The target is a plasmid stabilization protein from Moraxella.

Target sequence: MYTVQASTEFVADFEQIIDDILQNYTQAYAEKIALMLDIQLETLKQSPKIYTTAPFSKNYRRFIIDGKYTAFYKIDEQNHTVILLNIFPSIRDLEVLLK

Starting binder: DEEEEEEEEDEELFEAFRDFMEALDALFDLGGAGLSDDDDDDDEEDEEAEGYAWNRLAEAYGELARAARSHPRGRELFRRLARLYRLLREDAAQ

Backbone model:
């Protein structure tokens, strides 16, 4: 079983996403996204390689939450740790934020 | 026409971000088994496809950097993407 650690940048990215959801959508939706992330993190503890790498990379992987947010992570095999790197909004949410 | 310059700068930022994310998706999807092919040169197509996708991503990265300079939220987004981009490039160089 692996440990999951969130980098400082991932935490900042996710806090921004939650703040944007609270401003533009509902608290219920923010809670849904947070819950979906937690479910993904529990999955990664048991199956860190469930999402494939790119052909050019052996270490970096991604998953998508609700079809709207893309999270990137890597696996530190030596320490049995999943390291969350960044999470970004989809193009649709970016348009809302910038308009 | 009387569109504001600010709206055009926002659209350029949207396009640059879209292009970057699409190029990144293409790199992650290169492992797919799309075998419907017009040519029989599969070996060269595999190497060319990876190189093409990297070139596309590098171009999109540069355009995003340029488009993001004048947009405060775009600069923040680009800074976070730039770190990820460097990590991916370092991994690929191994």

Every structure here, and every gain, loss or tie in binding, is a computational estimate rather than a measurement.

Trial 1 combines the binder substitutions L24F and R73Y, and the variant is predicted to be affinity-lowering. In the starting design, L24 in helix 1 rests against target F72, while R73 in helix 3 forms a salt bridge with target D20 and touches target L97 and L98. Tyrosine cannot supply that charge, but the variant has no reliable docked model, so neither substitution can be singled out. The starting design remains the incumbent.

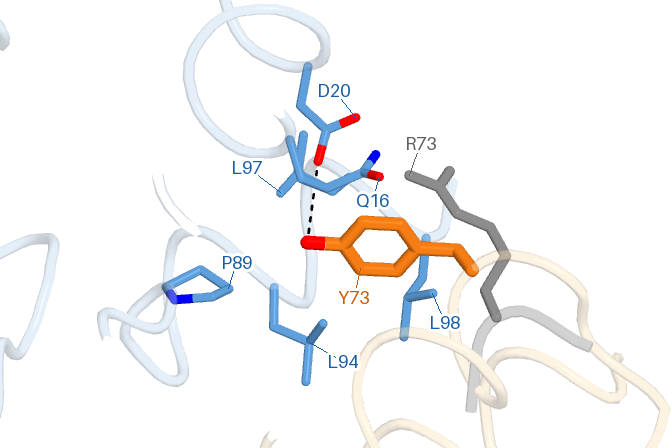
Binder R73Y near target D20, L97 and L98, with the old side chain in gray, the new one in orange and target residues in blue. Throughout, dashed lines are the polar contacts of just the one model drawn; some don't hold up in repeat predictions, and the text doesn't count them.

Trial 2 makes F17Y in helix 1, and the complex is predicted to form more readily. The phenylalanine lies against target L94. The tyrosine keeps that contact, reaches target I91 and hydrogen-bonds to the backbone of target P89. The added hydroxyl probably anchors the ring while preserving its nonpolar packing. Although binder R73 loses touch with target L97, F17Y is carried forward.

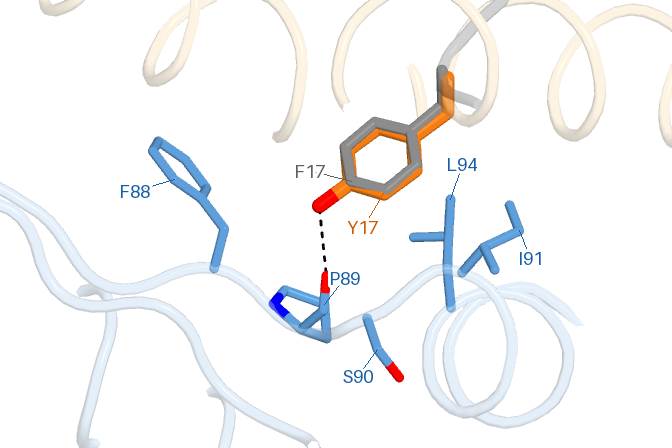
Binder F17Y beside target P89, I91 and L94.

Trial 3 tests L87M in helix 3, which is not expected to alter binding. Methionine keeps the leucine's contact with target Y60 and extends to target L85. Either nonpolar side chain seems adequate here, and the extra reach earns nothing. The incumbent stands.

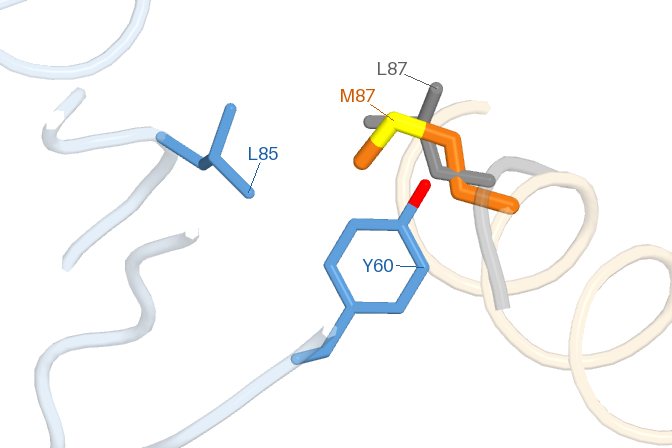
Binder L87M with target Y60 and L85.

Trial 4 pairs R83N with L88A, both in helix 3, and predicted affinity falls far below the incumbent's. Binder R83 forms a salt bridge with target E9, and binder L88 lies against target F56 and Y60. The pair removes both a charge and much of a hydrophobic side chain. With no dependable model of the complex, their shares of the loss are unclear, and both are discarded.

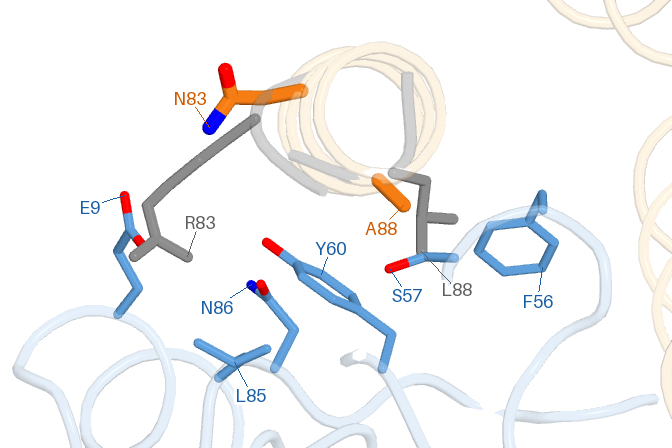
Binder L88A and R83N with target E9, F56 and Y60.

Trial 5 brings together Y17V, L87I and Q94L, a variant modelled as affinity-lowering. Valine lacks the ring and hydroxyl that binder Y17 presents to target P89, I91 and L94. Isoleucine changes the branching next to target Y60, and the binder's terminal Q94 only grazes target K58. Losing the tyrosine is a plausible cause given trial 2, but no trustworthy pose is available to check it. The incumbent is unchanged.

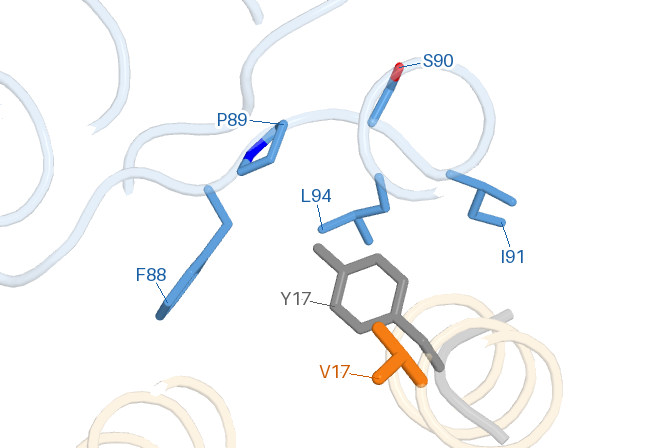
Binder Y17V near target P89, I91 and L94.

Trial 6 makes D91A in helix 3, and the complex is expected to form more readily. The aspartate hydrogen-bonds along target S57, K58 and N59 and touches target Y60. Alanine gives up those bonds and nestles against target F56 and Y60. A methyl group probably suits these rings better than a carboxylate, which is costly to strip of water. Nearby, binder L27 gains target P55 and binder F28 trades target F56 for T53. D91A joins the incumbent.

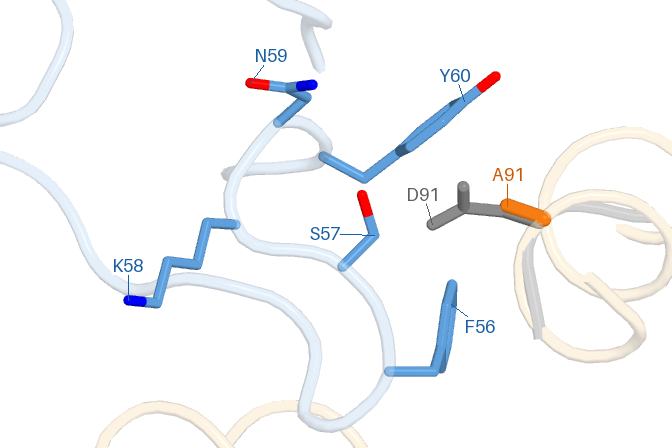
Binder D91A beside the target segment from F56 to Y60.

Trial 7 combines E50Y in helix 2 with R83N, and together they leave predicted binding about the same. Tyrosine lies on target P55 as the glutamate does. Asparagine loses the salt bridge to target E9 but still touches it and keeps a hydrogen bond to target N86. Unless E50Y masks a loss, the bridge is dispensable, which points toward L88A as the larger problem in trial 4. Neither substitution is kept.

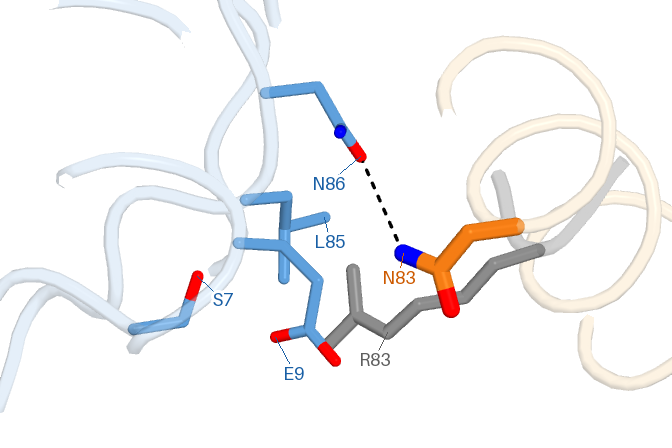
Binder R83N with target E9 and N86.

Trial 8 makes L27F, F28E and D29Y in helix 1, and computed affinity is diminished against the incumbent. Binder F27 adds target F56 to the existing P55 contact, while binder Y29 drops the salt bridge with target R62. Binder E28 forms its own bridge to that arginine and touches target T52, but surrenders the ring's packing on target T53, A54, R61 and F72. A charge pair may be poor compensation for that broad contact, though the substitutions are not separated. All are discarded.

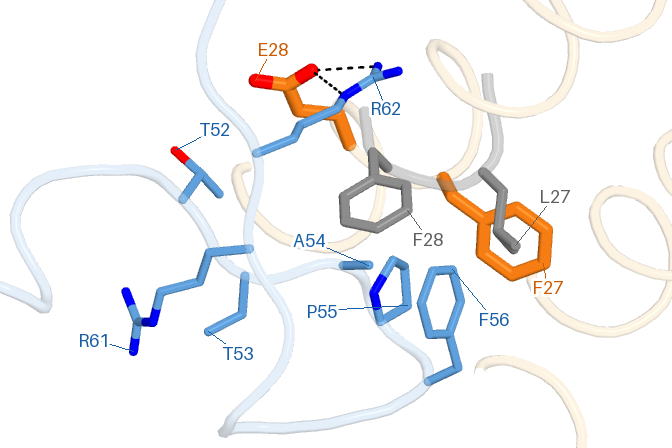
Binder F28E and L27F with target T52, T53, A54, P55, F56, R61 and R62.

Trial 9 pairs L77I with L84P in helix 3, and the variant is predicted to weaken binding. Binder position 77 switches from target F88 to L94, and the proline keeps target F72 while adding N86. However, the salt bridges from binder R73 and R80 to target D20 and D13 disappear. Proline lacks the amide hydrogen that a helix needs, so it may disturb this whole stretch, although L77I could contribute. The incumbent stays.

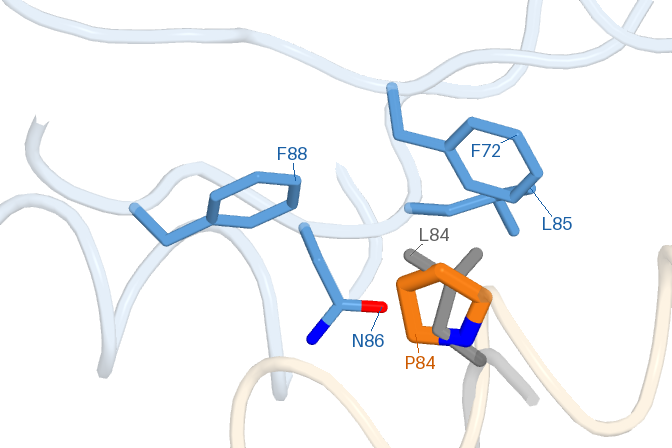
Binder L84P with target F72, N86 and F88.

Trial 10 combines R18K, L24Y and R80E, and the complex is predicted to form less readily. Binder K18 loses target I91, and binder Y24 leaves target F72 for R62 and I91. Binder E80 abandons target D13 and F88 for L94, and the reversed charge would be expected to repel that aspartate. The binder also shifts on the target, breaking the bond from its Y17 to target P89 and the bridge from its D25 to target R62. The cause cannot be narrowed to one substitution, and none is retained.

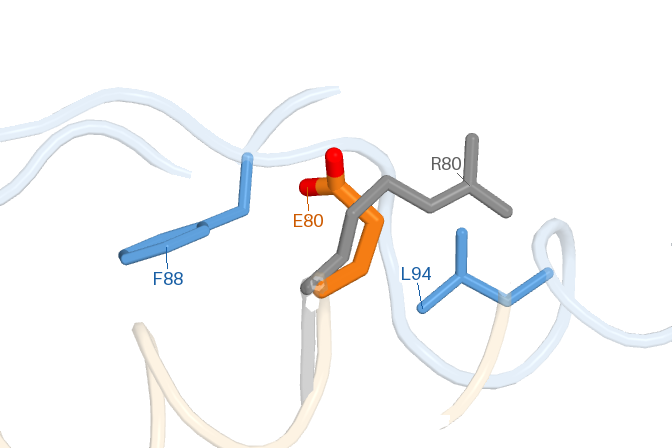
Binder R80E with target F88 and L94, the old binder laid onto the new pose.

Trial 11 makes F28W in helix 1, which boosts modelled binding. Tryptophan keeps the phenylalanine's contacts with target T53, A54, R61, R62 and F72, adds target T52 and Y60, and hydrogen-bonds to the backbone of target T52 and T53. The larger ring probably fills the space between the target's loop and strands more fully, while offering an NH donor. Binder G32 also gains a hydrogen bond to target T53, though binder D29 loses its bridge to target R62. F28W is carried forward.

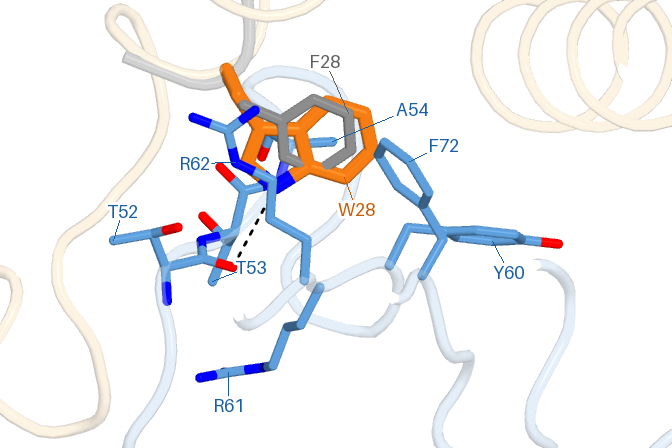
Binder F28W among target T52, T53, A54, Y60, R61, R62 and F72.

Trial 12 tests D39Y in the binder's acidic loop, and predicted affinity is level with the incumbent's. A salt bridge to target K58 gives way to a ring lying against the same lysine. The two interactions may be of similar worth, or this flexible loop may contribute little either way. The aspartate stays.

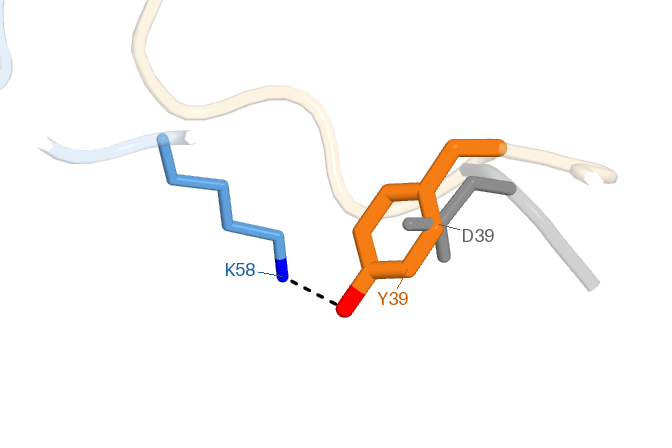
Binder D39Y beside target K58.

Trial 13 combines D10R, E50L and L81V, one in each helix, and the variant is computed to be affinity-enhancing. Binder R10 just brushes target L98, where the aspartate has no lasting contact. Binder L50 stays on target P55 and V81 on target F88, while binder L77 and R80 lose F88. Leucine may suit the nonpolar proline better than glutamate, but the contacts do not really explain the gain or identify its source. The substitutions enter the incumbent together.

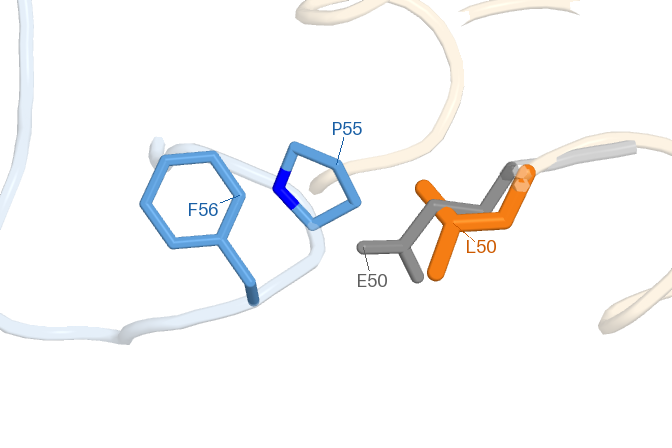
Binder E50L near target P55 and F56.

Trial 14 pairs F14L with L30I in helix 1, and the complex is expected to form about as readily. Binder L14 keeps target L94, E95 and L98 but loses I91, and binder I30 stays on target P55. Elsewhere, binder R10 gains a hydrogen bond to target E95 and binder G32 loses one to target T53. Both positions seem to tolerate a nonpolar exchange, and the incumbent is unchanged.

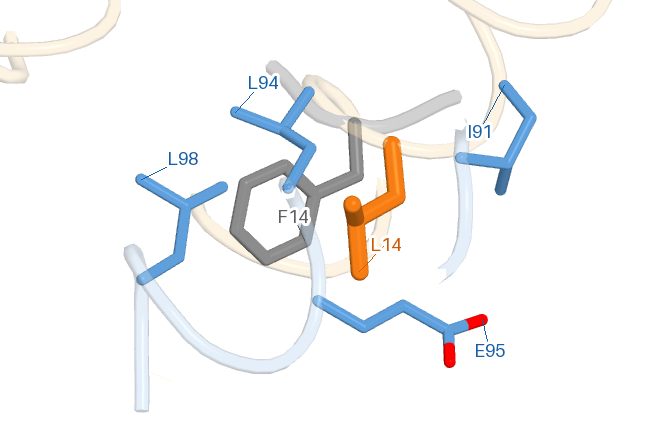
Binder F14L with target I91, L94, E95 and L98.

Trial 15 makes L84K in helix 3, which sharply reduces predicted binding. Lysine touches target F72 and F88 just as leucine does, so the partners alone do not account for the drop. The likely cost is placing a charge between nonpolar rings with no acidic partner to offset its loss of water. Binder L88 also slips off target Y60. The substitution is rejected.

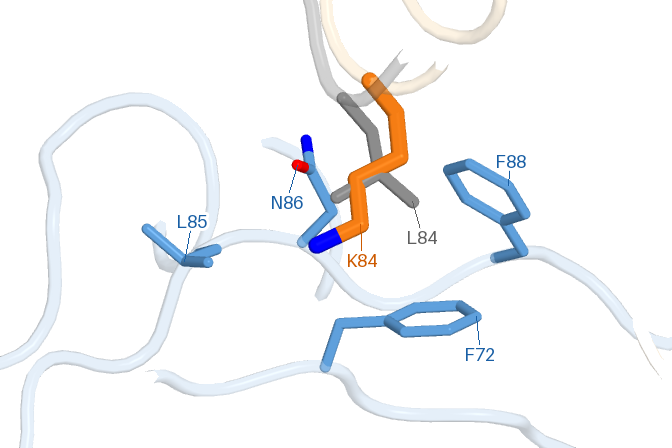
Binder L84K with target F72 and F88.

Trial 16 combines L24E with G32S, and modelled affinity drops below the incumbent's. The glutamate loses the leucine's contact with target F72, and the serine, in the loop after helix 1, loses the glycine's backbone hydrogen bonds with target T53. The binder settles differently, and its Y17 no longer bonds to target P89. A charge may be unwelcome beside target F72, or the binder's loop may need glycine's flexibility. The trial cannot distinguish these, and both substitutions are dropped.

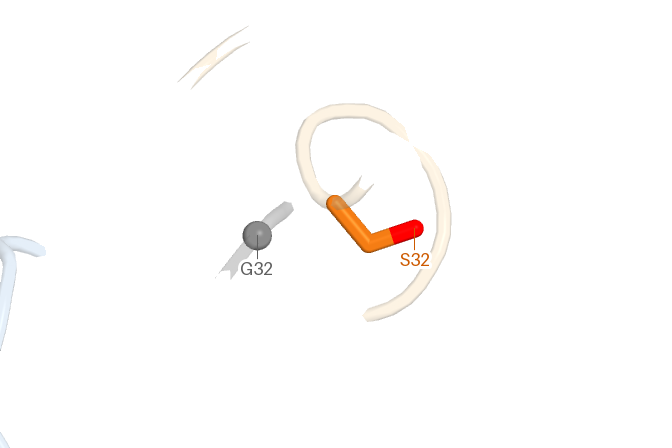
Binder G32S, with the old binder laid onto the new pose and no target residue close enough to be drawn.

Trial 17 tests M21F in helix 1, and the variant is predicted to be affinity-preserving. Methionine only skims target F88, whereas phenylalanine packs against it, and the backbone of binder D37 gains a hydrogen bond to target K58. Why these additions bring no benefit is not evident. The methionine remains.

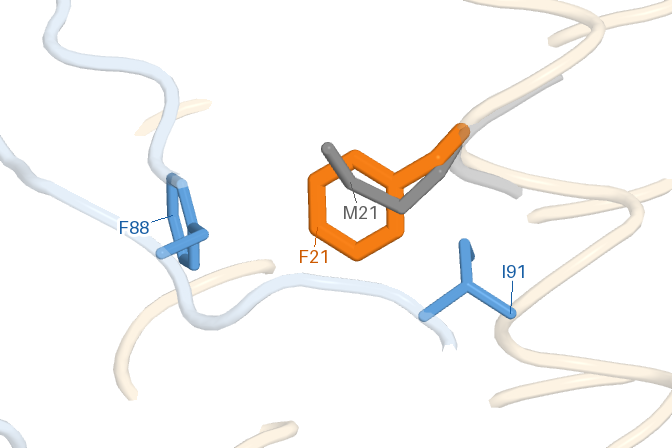
Binder M21F near target F88 and I91.

Trial 18 pairs F14L with L84F, and the complex is predicted to form more readily. This time binder L14 keeps all the phenylalanine's partners, target I91, L94, E95 and L98. Binder F84 holds target F72 and F88 and adds N86. Elsewhere, binder M21 gains target F88 and binder D29 recovers its bridge to target R62. The tie in trial 14 suggests that aromatic packing at position 84 drives the gain, although L84F is never tested alone. Binder L88 again loses target Y60, so that loss is unlikely to explain trial 15. Both substitutions are kept.

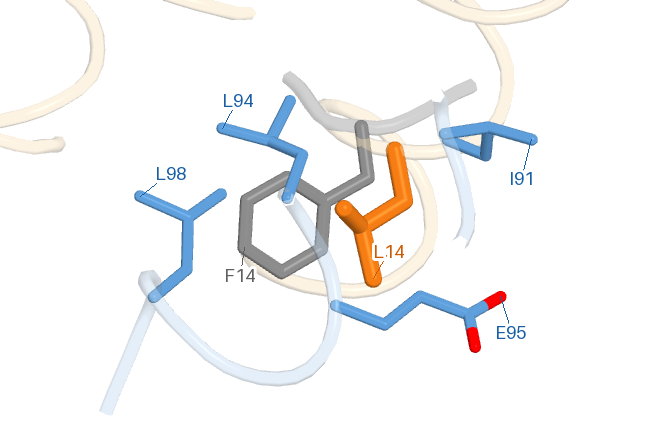
Binder F14L against target I91, L94, E95 and L98.

Trial 19 makes L27E in helix 1, which greatly reduces computed binding. Leucine sits against target P55, while glutamate makes only glancing contact with target P55 and F56. Binder G32 also loses its hydrogen bonds to target T53. A carboxylate is probably a poor match for this nonpolar patch, and losing the leucine may loosen the hold on the neighbouring loop. The incumbent stands.

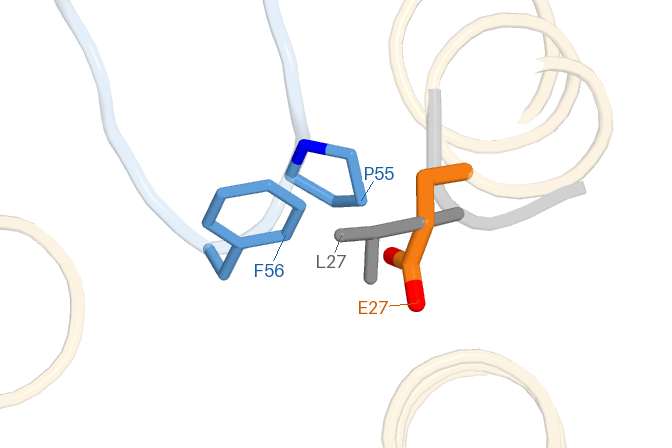
Binder L27E beside target P55 and F56.

The best design is the one from trial 18, carrying D10R, F14L, F17Y, F28W, E50L, L81V, L84F and D91A. It has a confidently modelled interface and is predicted to bind far better than the starting design.

Final binder: DEEEEEEEEREELLEAYRDFMEALDALWDLGGAGLSDDDDDDDEEDEEALGYAWNRLAEAYGELARAARSHPRGRELFRRVARFYRLLREAAAQ

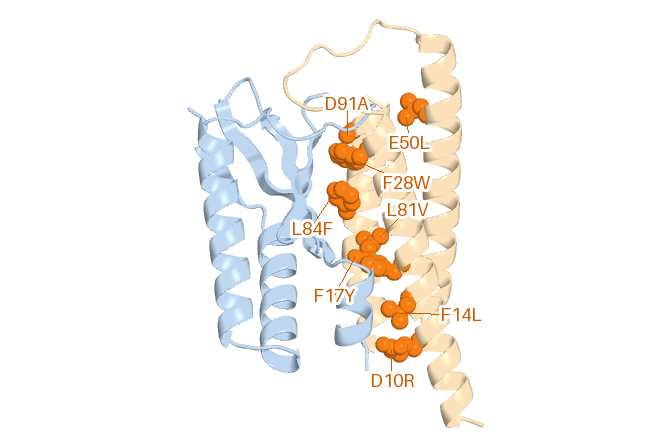
The final complex, with the target in pale blue, the binder in pale orange and side chains that differ from the start as orange spheres.

The predictions favor a largely nonpolar interface on binder helices 1 and 3, anchored by aromatic residues that also hydrogen-bond to the target's backbone. The clearest preferences, each from a single substitution, are tyrosine at binder position 17 against target P89, I91 and L94, tryptophan at 28 between the target's T52 to A54 loop and its strands, and alanine rather than aspartate at 91 against target F56 and Y60. Binder position 27 wants a hydrophobic side chain on target P55, and position 84 wants one against target F72 and F88, probably phenylalanine.

The predictions also support keeping binder L24, G32 and L88, and the salt bridges from binder R73 and R80 to target D20 and D13, though this evidence comes only from combined substitutions. Binder positions 14, 21, 30 and 87 appear to accept other nonpolar residues, and the salt bridges at 39 and 83 seem replaceable. The changes to avoid are glutamate at binder position 27 and lysine at 84, and probably also acidic residues at 24, 28 or 80 and proline within helix 3. Extra contacts alone do not reliably improve predicted affinity, and side chains fare best when their chemistry matches the patch they cover.